# Side-chain requirements for a minibinder against an archaeal polyketide cyclase

A surface that mixes hydrocarbon with polar groups poses a double problem: a binder must shield the nonpolar side chains from water without stranding their polar neighbours. The site considered here, on a polyketide cyclase from Archaea, is such a surface. A helical stretch presents isoleucine, alanine and methionine among amide, hydroxyl and charged side chains, and adjoining loops offer a similar mixture.

The target sequence, which may represent a single domain, is: MPKLERTIDIAASQDKVWQIIDDDDNYPKWNIVVNEVTKLGEGNYFFKTNVGDITSTRIETNAPESLAATQEGSPMTSLGYILKPKGDIIEATIWTEFDDANQETILGIAGEMLLKSLKKYAEHLESGGNPDEFNKK

The starting binder, a helical miniprotein of 71 residues, is: SERDRREFFRSLLRFVRLLKELGNNDADGIELERSVEAAAADPDATQAEIDRQARNLERYLAKLDAREEAQ

Folding the sequences together gives this model.
């Protein structure tokens, strides 16, 4: 199964970034593709996204370092985040497994955009920004 | 397969439309969307067309990255 990963530096505490990625109920606030979320059960979420409806199931949670989920209805059959401290900042990695190798370019770009949206929100919060004033677009 | 090619173009078109929703409505973005729409509608589209549209997307994104760095 093809895999890819992308990495970005985020100027925010690991705890702040962790709380963002671990809180699926709040994904519409910051995640550029997620428009709506419905909790189906513990670790089980339905996302309405710009790229289709996705059912996500959390399969690993290693707070505050990493998490992973499977995604039904997505070309990214699984997706995860890994956070590593890098001095005063965090190195955040997104990785995905996908079935269709032809989609590697599109999915790599999507991964980068997801990381950029995470970075934008995390740094907004780190600077003392009000979550209610954040515009993810 | 034809099914795989159709799914590729559908995914690509959704992604291009997401870029447009994020404010990327310049002439190059509009042309990219039109080109992908035409490819998605073409029952004779081949692997060569997949490769061409992937390169078009990469080229467009490089332009967007250059604009962000210039700001």
């Amino acid at each position: 199964m093809p895999k890819l990963e992308r990495t970005i530096d985020i100027a925010a505490s690991q705890d702040k970034v962790w709380q963002i990625i671990d809180d699926d109920d709040n994904y519409p606030k910051w995640n550029i593709v997620v428009n709506e979320v419905t909790k189906l059960g513990e670790g089980n979420y339905f996302f309405k996204t710009n790229v289709g409806d996705i059912t996500s199931t959390r399969i690993e949670t290693n707070a505050p370092e990493s998490l992973a989920a499977t995604q039904e209805g997505s070309p990214m059959t699984s997706l995860g985040y890994i956070l590593k401290p890098k001095g005063d900042i965090i190195e955040a990695t997104i990785w995905t497994e996908f079935d269709d190798a032809n989609q590697e370019t599109i999915l790599g770009i999507a991964g980068e955009m997801l990381l950029k949206s995470l970075k934008k929100y995390a740094e907004h919060l780190e600077s003392g920004g009000n979550p209610d004033e954040f515009n993810k677009k | 397969s034809e099914r795989d090619r159709r799914e590729f173009f559908r995914s690509l078109l959704r992604f291009v439309r997401l870029l447009k929703e994020l404010g990327n409505n310049d002439a190059d973005g509009i042309e990219l969307e039109r080109s992908v729409e035409a490819a998605a509608a073409d029952p004779d589209a081949t692997q060569a067309e997949i490769d061409r549209q992937a390169r078009n997307l990469e080229r467009y994104l490089a332009k967007l990255d250059a604009r962000e760095e210039a700001q």

The binder meets the target through its first and third helices. Helix 1 reaches target residues from N102 to M113 and the loop containing N50 and V51, while helix 3 runs along target N102, T105, I109 and K116. Each design below carries one binder mutation and is compared with its parent, the best design up to that point. All structures and effects come from computation, and none has been measured experimentally.

## L18F

Binder L18, in helix 1, rests against target N50 and is replaced by phenylalanine. With L18F, the design likely ranks above its parent in predicted binding.

The ring keeps N50 and also reaches target I32, V33, V51 and M113. It probably helps by spanning nonpolar surface between the target's loops and helix. Elsewhere, binder E68 gains a salt bridge to target K120, and binder E21 loses its hydrogen bond to target N50. L18F is carried forward.

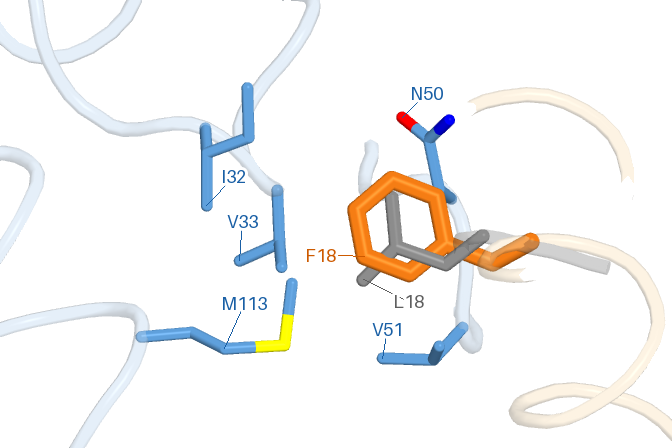
L18F beside target I32, V33, N50, V51 and M113, with the old side chain in gray, the new one in orange and target residues in blue. Dashes in these pictures mark polar contacts in a single prediction; the description keeps to bonds found in a majority of the models.

## L57Y

In helix 3, binder L57 lies against target I106 and I109 and is changed to tyrosine. In our computational screen, L57Y is predicted to weaken binding severely.

The model cannot place this variant reliably, so its contacts are unknown. A long, rigid ring with a polar tip may be difficult to accommodate against the isoleucines. The parent is retained.

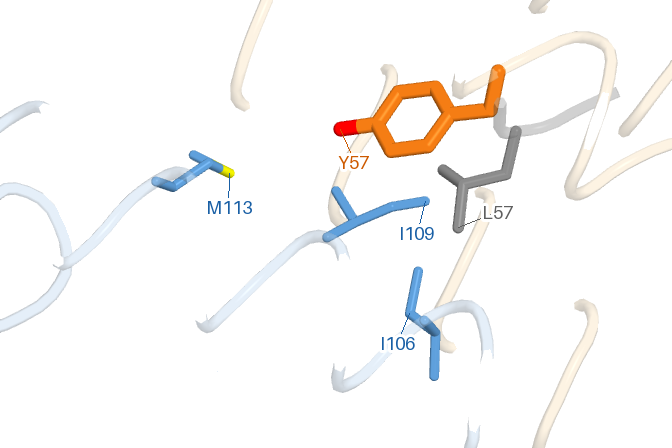
L57Y with target I106, I109 and M113.

## S11M

Binder S11, in helix 1, forms a hydrogen bond to target Q103 and here becomes methionine. Predicted binding with S11M holds at about the parent's level.

Methionine touches target P75, Q103 and I106, but the serine hydrogen bond disappears, as does the one from binder Q47 to target N102. Added packing may roughly offset the lost polar interactions. The mutation is not kept.

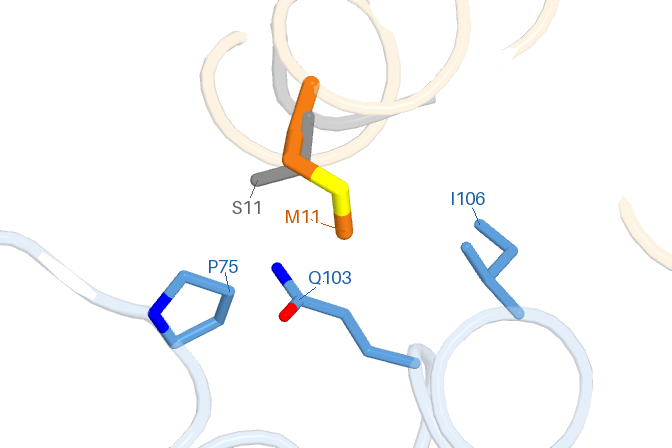
S11M with target P75, Q103 and I106.

## R14W

Tryptophan replaces binder R14, a helix 1 residue that leans on V51 in a target loop. The computed binding outlook for R14W is strongly negative.

No dependable arrangement of the complex emerges, which leaves the cause uncertain. Arginine can lay its flexible stem against valine while keeping its charge in water, and a bulky indole may have no comparable fit. R14 stays.

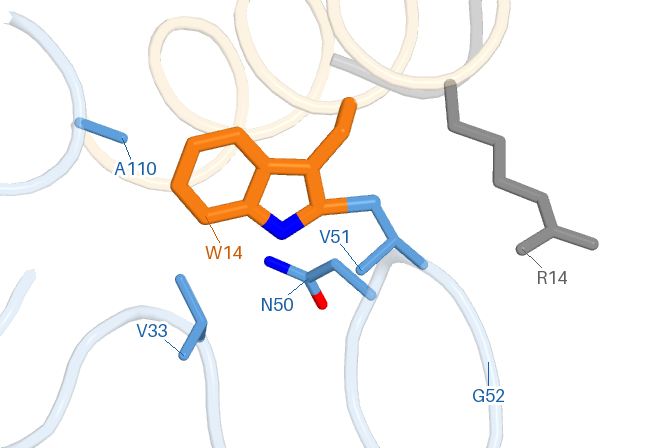
R14W with target V33, N50, V51, G52 and A110.

## F8N

Binder F8, in helix 1, sits against target N102 and I106 and is mutated to asparagine. Applied to this parent, F8N is predicted to be highly detrimental to binding.

Asparagine forms hydrogen bonds to target D100 and Q103 but no longer covers I106, and binder Q47 loses its bond to target N102. The new polar interactions apparently cannot replace a broad ring lying on the target helix. The design is set aside.

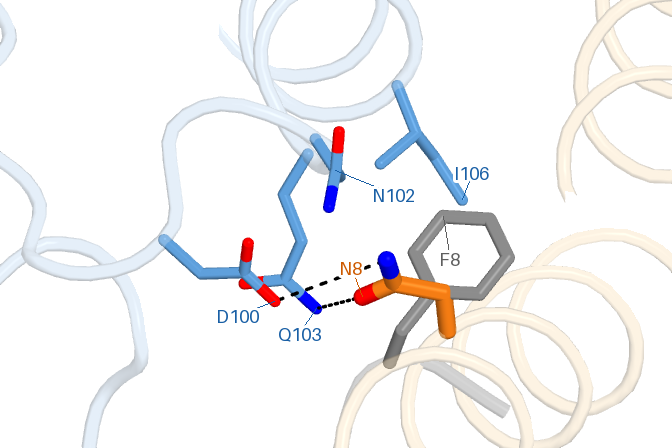
F8N with target D100, N102, Q103 and I106.

## I30S

Binder I30, in helix 2, makes no persistent contact with the target and is changed to serine. With I30S, the design likely ranks alongside its parent in modelled binding.

Serine also has no lasting target partner, so the position probably matters little to the interface. This does not establish how the mutation affects the stability of the free binder. The parent is unchanged.

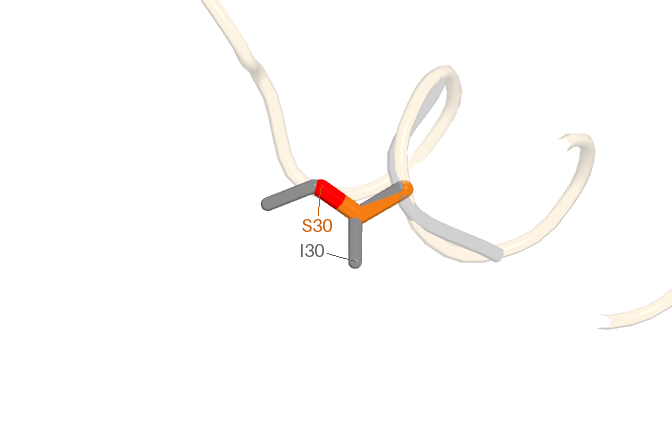
I30S, with no target residue near enough to be drawn.

## F8S

Serine now replaces binder F8, whose ring contacts target N102 and I106. The screen predicts that F8S greatly weakens binding.

The short side chain only grazes target D100, N102, Q103 and I106, and the hydrogen bond between binder Q47 and target N102 is lost. Serine probably leaves much of the ring's space unfilled. F8 is retained.

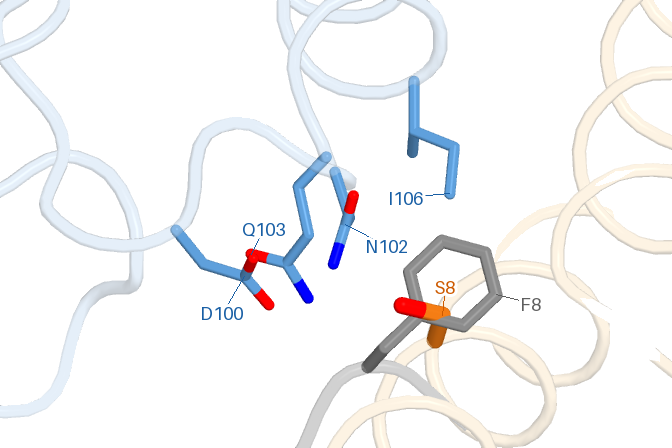
F8S with target D100, N102, Q103 and I106.

## F8Y

This mutation adds a hydroxyl to binder F8, which lies on target N102 and I106. Binding with F8Y is expected to hold roughly steady.

Tyrosine preserves those contacts and adds target Q103, while binder I50 comes against target N102. Comparison with asparagine and serine suggests that the ring supplies the useful interaction and that the hydroxyl is merely tolerated. F8Y is not carried forward.

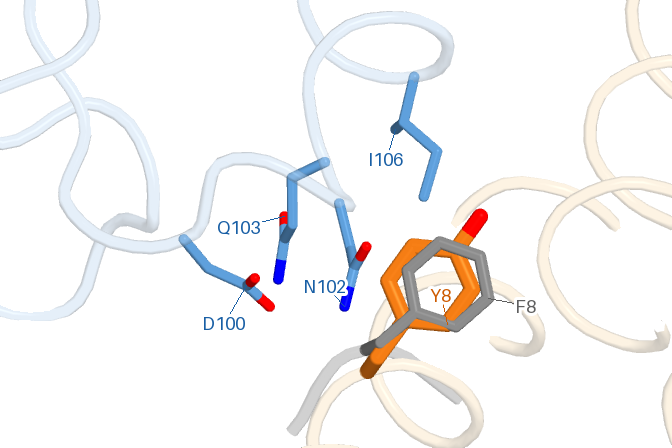
F8Y with target D100, N102, Q103 and I106.

## D4L

Binder D4, near the start of helix 1, makes only glancing contact with target D100 and is replaced by leucine. The predicted binding outlook for D4L is positive.

Leucine likewise only brushes D100, so direct packing does not explain the gain. Binder I50 now meets target N102, although that also occurs with F8Y without benefit. Plausible causes are relief of repulsion between the aspartates and leucine's greater preference for a helix. D4L joins L18F in the parent.

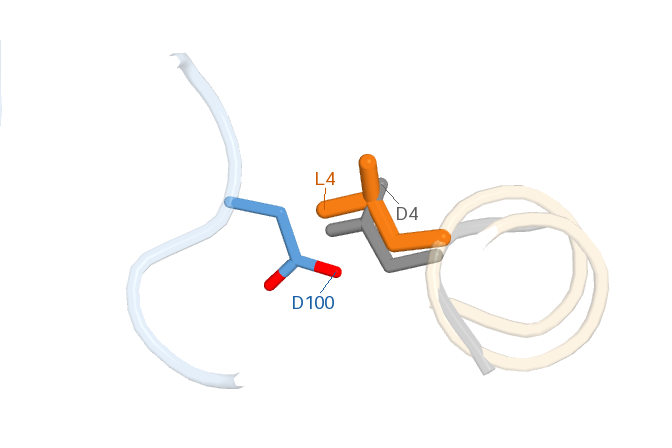
D4L with target D100.

## E58H

In helix 3, binder E58 rests on target T105 and is changed to histidine. In this binder, E58H is predicted to be detrimental to binding.

Histidine contacts target I109 instead of T105. The ring may fit this stretch less well than flexible glutamate, or the lost negative charge may matter; the contacts do not distinguish these possibilities. E58 stays.

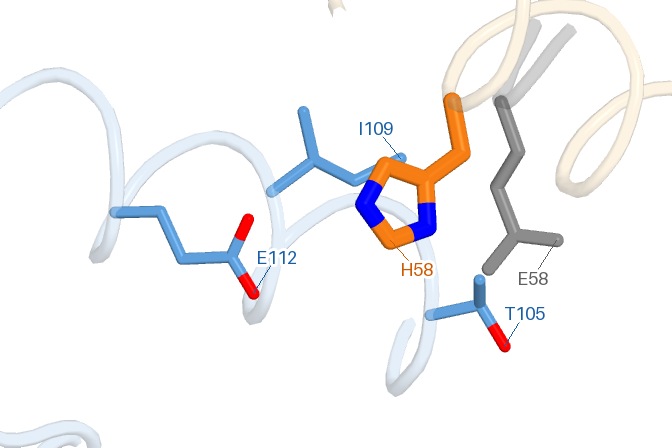
E58H with target T105, I109 and E112.

## L57I

Binder L57, in contact with target I106 and I109, is exchanged for its isomer isoleucine. With L57I, predicted binding likely ranks level with that of the parent.

Isoleucine keeps I109 but releases I106. Binder L22 and L61 gain contact with target I32 and M113, respectively, whereas binder F18 loses target M113 and binder Q47 and I50 lose target N102. Taken with L57Y, this suggests that the position accepts aliphatic side chains of about leucine's size. The mutation is not adopted.

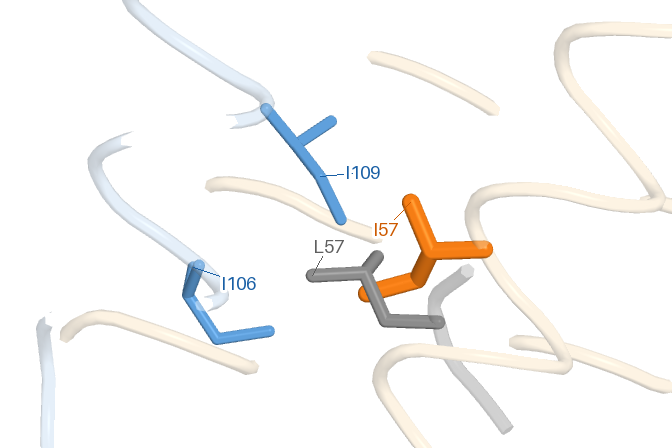
L57I with target I106 and I109.

## F8T

Threonine replaces binder F8, which in the current parent touches target N102, Q103 and I106. Our screen predicts much weaker binding for F8T.

Threonine bonds to target D100 and stays against N102 and Q103, but I106 loses contact with both this position and binder L57. Binder F18 and I50 also give up contacts, while binder L22 reaches target I32 and K137. As with asparagine, hydrogen bonding seems a poor substitute for the ring, and the parent is retained.

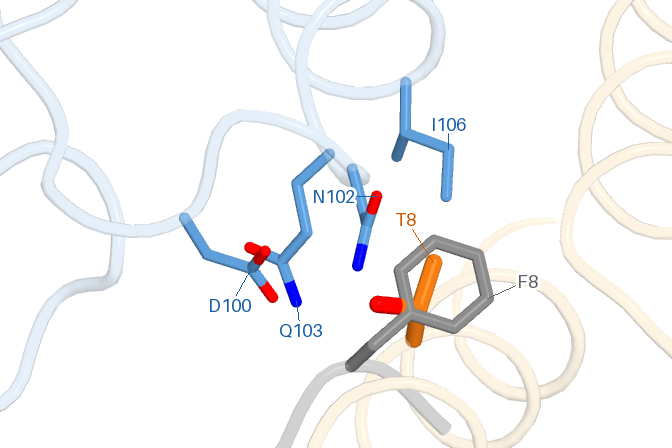
F8T with target D100, N102, Q103 and I106.

## I50T

Binder I50, in helix 3, lies against target N102 and is mutated to threonine. Modelled binding with I50T worsens sharply.

Threonine scarcely reaches N102, and a new contact between binder L22 and target I32 does not compensate. Although asparagine is polar, it can still be covered by a hydrocarbon side chain. Isoleucine may provide that cover and also support the binder's own helical packing. I50 is kept.

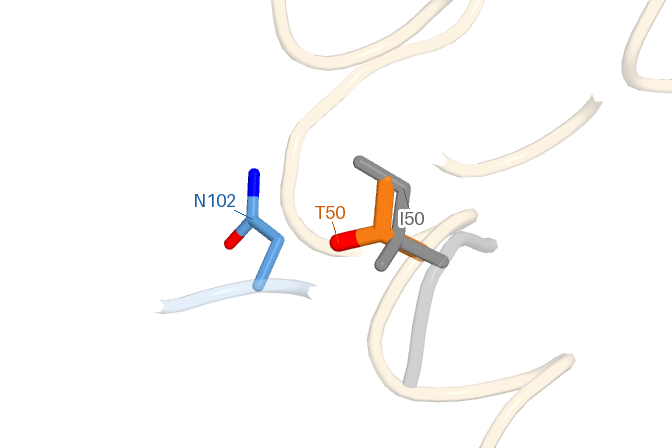
I50T with target N102.

## L61V

Further along helix 3, binder L61 contacts target I109 and is shortened to valine. The computed outlook for binding with L61V is strongly positive.

Valine also contacts I109, and nothing is gained or lost elsewhere, so the contacts do not account for this large effect. Leucine's particular branched shape may sit awkwardly here, in a way that valine avoids. L61V is carried forward with D4L and L18F.

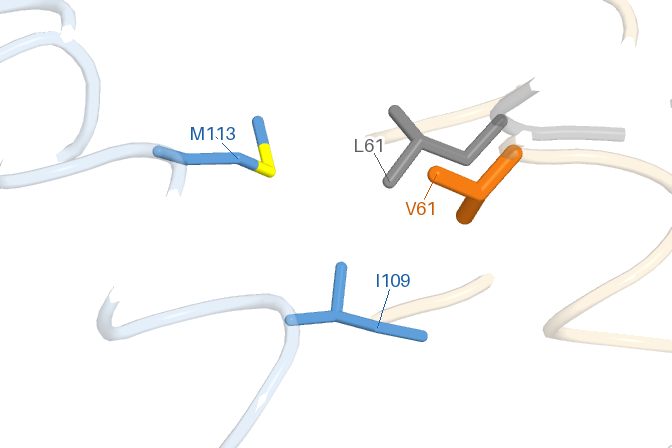
L61V with target I109 and M113.

## V61M

The newly introduced binder V61, resting on target I109, is changed to methionine. Applied to this parent, V61M is predicted to be about neutral for binding.

Methionine keeps I109 and extends to target M113. Since this longer residue performs about as well as valine, small size alone is unlikely to explain the advantage over leucine. An unbranched, flexible chain may simply offer another way to fit. V61 remains.

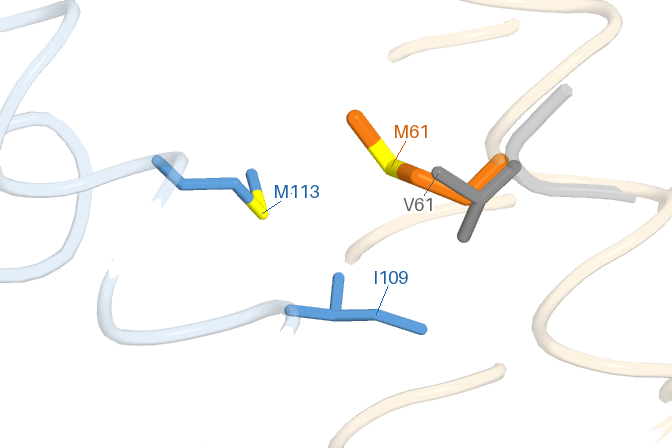
V61M with target I109 and M113.

## F15L

Binder F15, in helix 1, spans target V51, I106, I109, A110 and M113 and is replaced by leucine. With F15L, the design likely ranks beside its parent in predicted binding.

Leucine loses V51 and A110 but retains I106, I109 and M113. Covering these larger nonpolar side chains of the target helix appears sufficient, with no evident need for an aromatic ring. The parent keeps F15.

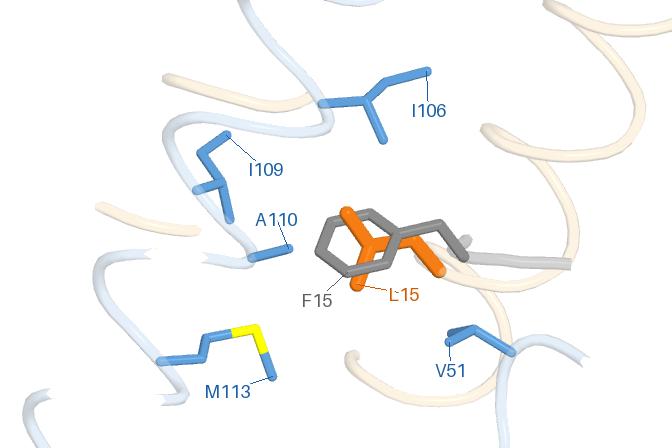
F15L with target V51, I106, I109, A110 and M113.

## F8Q

Glutamine takes the place of binder F8, which lies against target N102 and I106. In the computational screen, F8Q is predicted to weaken binding greatly.

Glutamine touches only N102. Binder Q47 and I50 lose their interactions with that residue, and binder L57 leaves target I106. Binder R14 gains a hydrogen bond to the backbone of target V51, and binder E68 a salt bridge to target K120, but these apparently cannot offset the missing ring. The design is set aside.

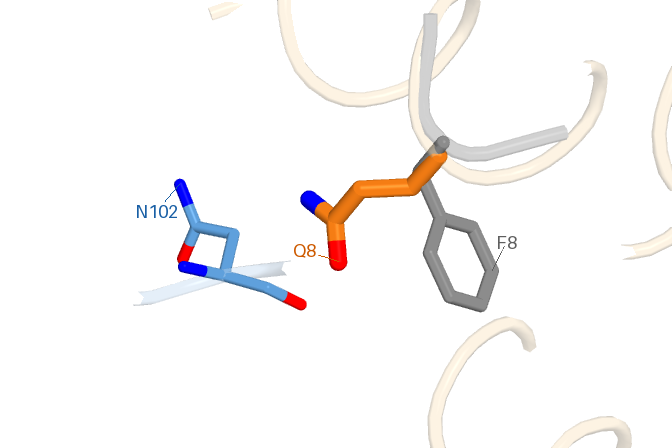
F8Q with target N102, the old binder being superimposed on the new pose.

## F8I

Binder F8, in contact with target N102 and I106, is changed to the nonpolar, branched isoleucine. Predicted binding with F8I worsens greatly.

Isoleucine contacts target D100 and Q103 instead. Binder S11 loses its hydrogen bond to target Q103, and binder I50 and L57 separate from target N102 and I106, respectively, although binder Q47, E58 and E68 gain interactions. Hydrophobicity alone therefore seems insufficient, and the flat shape and reach of a ring probably matter. F8 is retained.

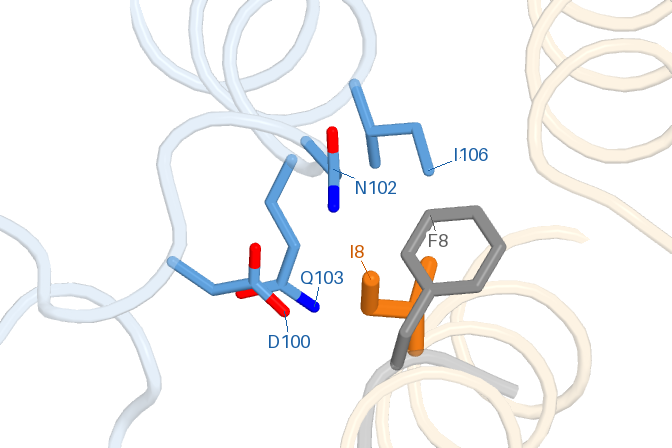
F8I with target D100, N102, Q103 and I106.

## The design combining D4L, L18F and L61V

The best design of the series carries D4L, L18F and L61V. It ranks far above the starting binder in predicted binding, and its interface is modelled with confidence.

Its sequence is: SERLRREFFRSLLRFVRFLKELGNNDADGIELERSVEAAAADPDATQAEIDRQARNLERYVAKLDAREEAQ

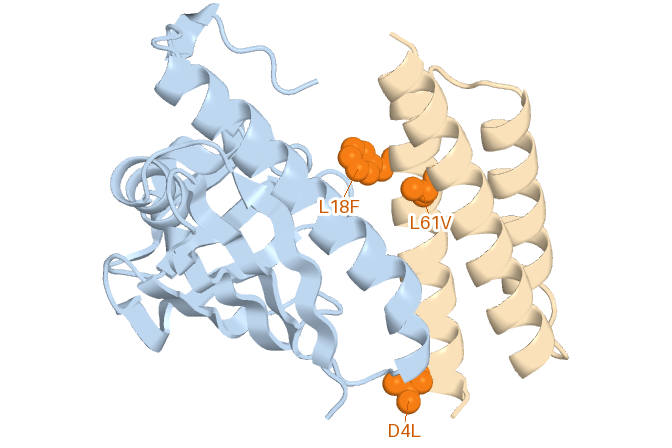
The whole final complex, with the target in pale blue, the binder in pale orange and the side chains introduced by D4L, L18F and L61V as orange spheres.

## What the target asks of a binder

The predictions favor a nonpolar face over target I106, I109 and M113, with an aromatic residue toward each end of the helix 1 contact surface. Binder position 8 calls for phenylalanine or tyrosine against target N102 and I106. At position 18, phenylalanine is preferred to leucine and links the target's loops to M113. Between them, position 15 accepts phenylalanine or leucine, and at the margin, position 4 favors leucine over aspartate near target D100.

On binder helix 3, the predictions favor isoleucine at 50, leucine or isoleucine at 57, glutamate over histidine at 58, and valine or methionine over leucine at 61. Hydrogen bonds from binder S11 and Q47 to target Q103 and N102, and a salt bridge from binder D65 to target K116, border this core, although S11 can give way to methionine and the others are not tested directly.

The changes to avoid, according to the predictions, are loss of the ring at binder position 8, tryptophan at 14, threonine at 50 and tyrosine at 57. Added bulk or extra hydrogen bonds do not reliably improve predicted binding, which appears to depend more on matching each side chain's shape to the surface it faces.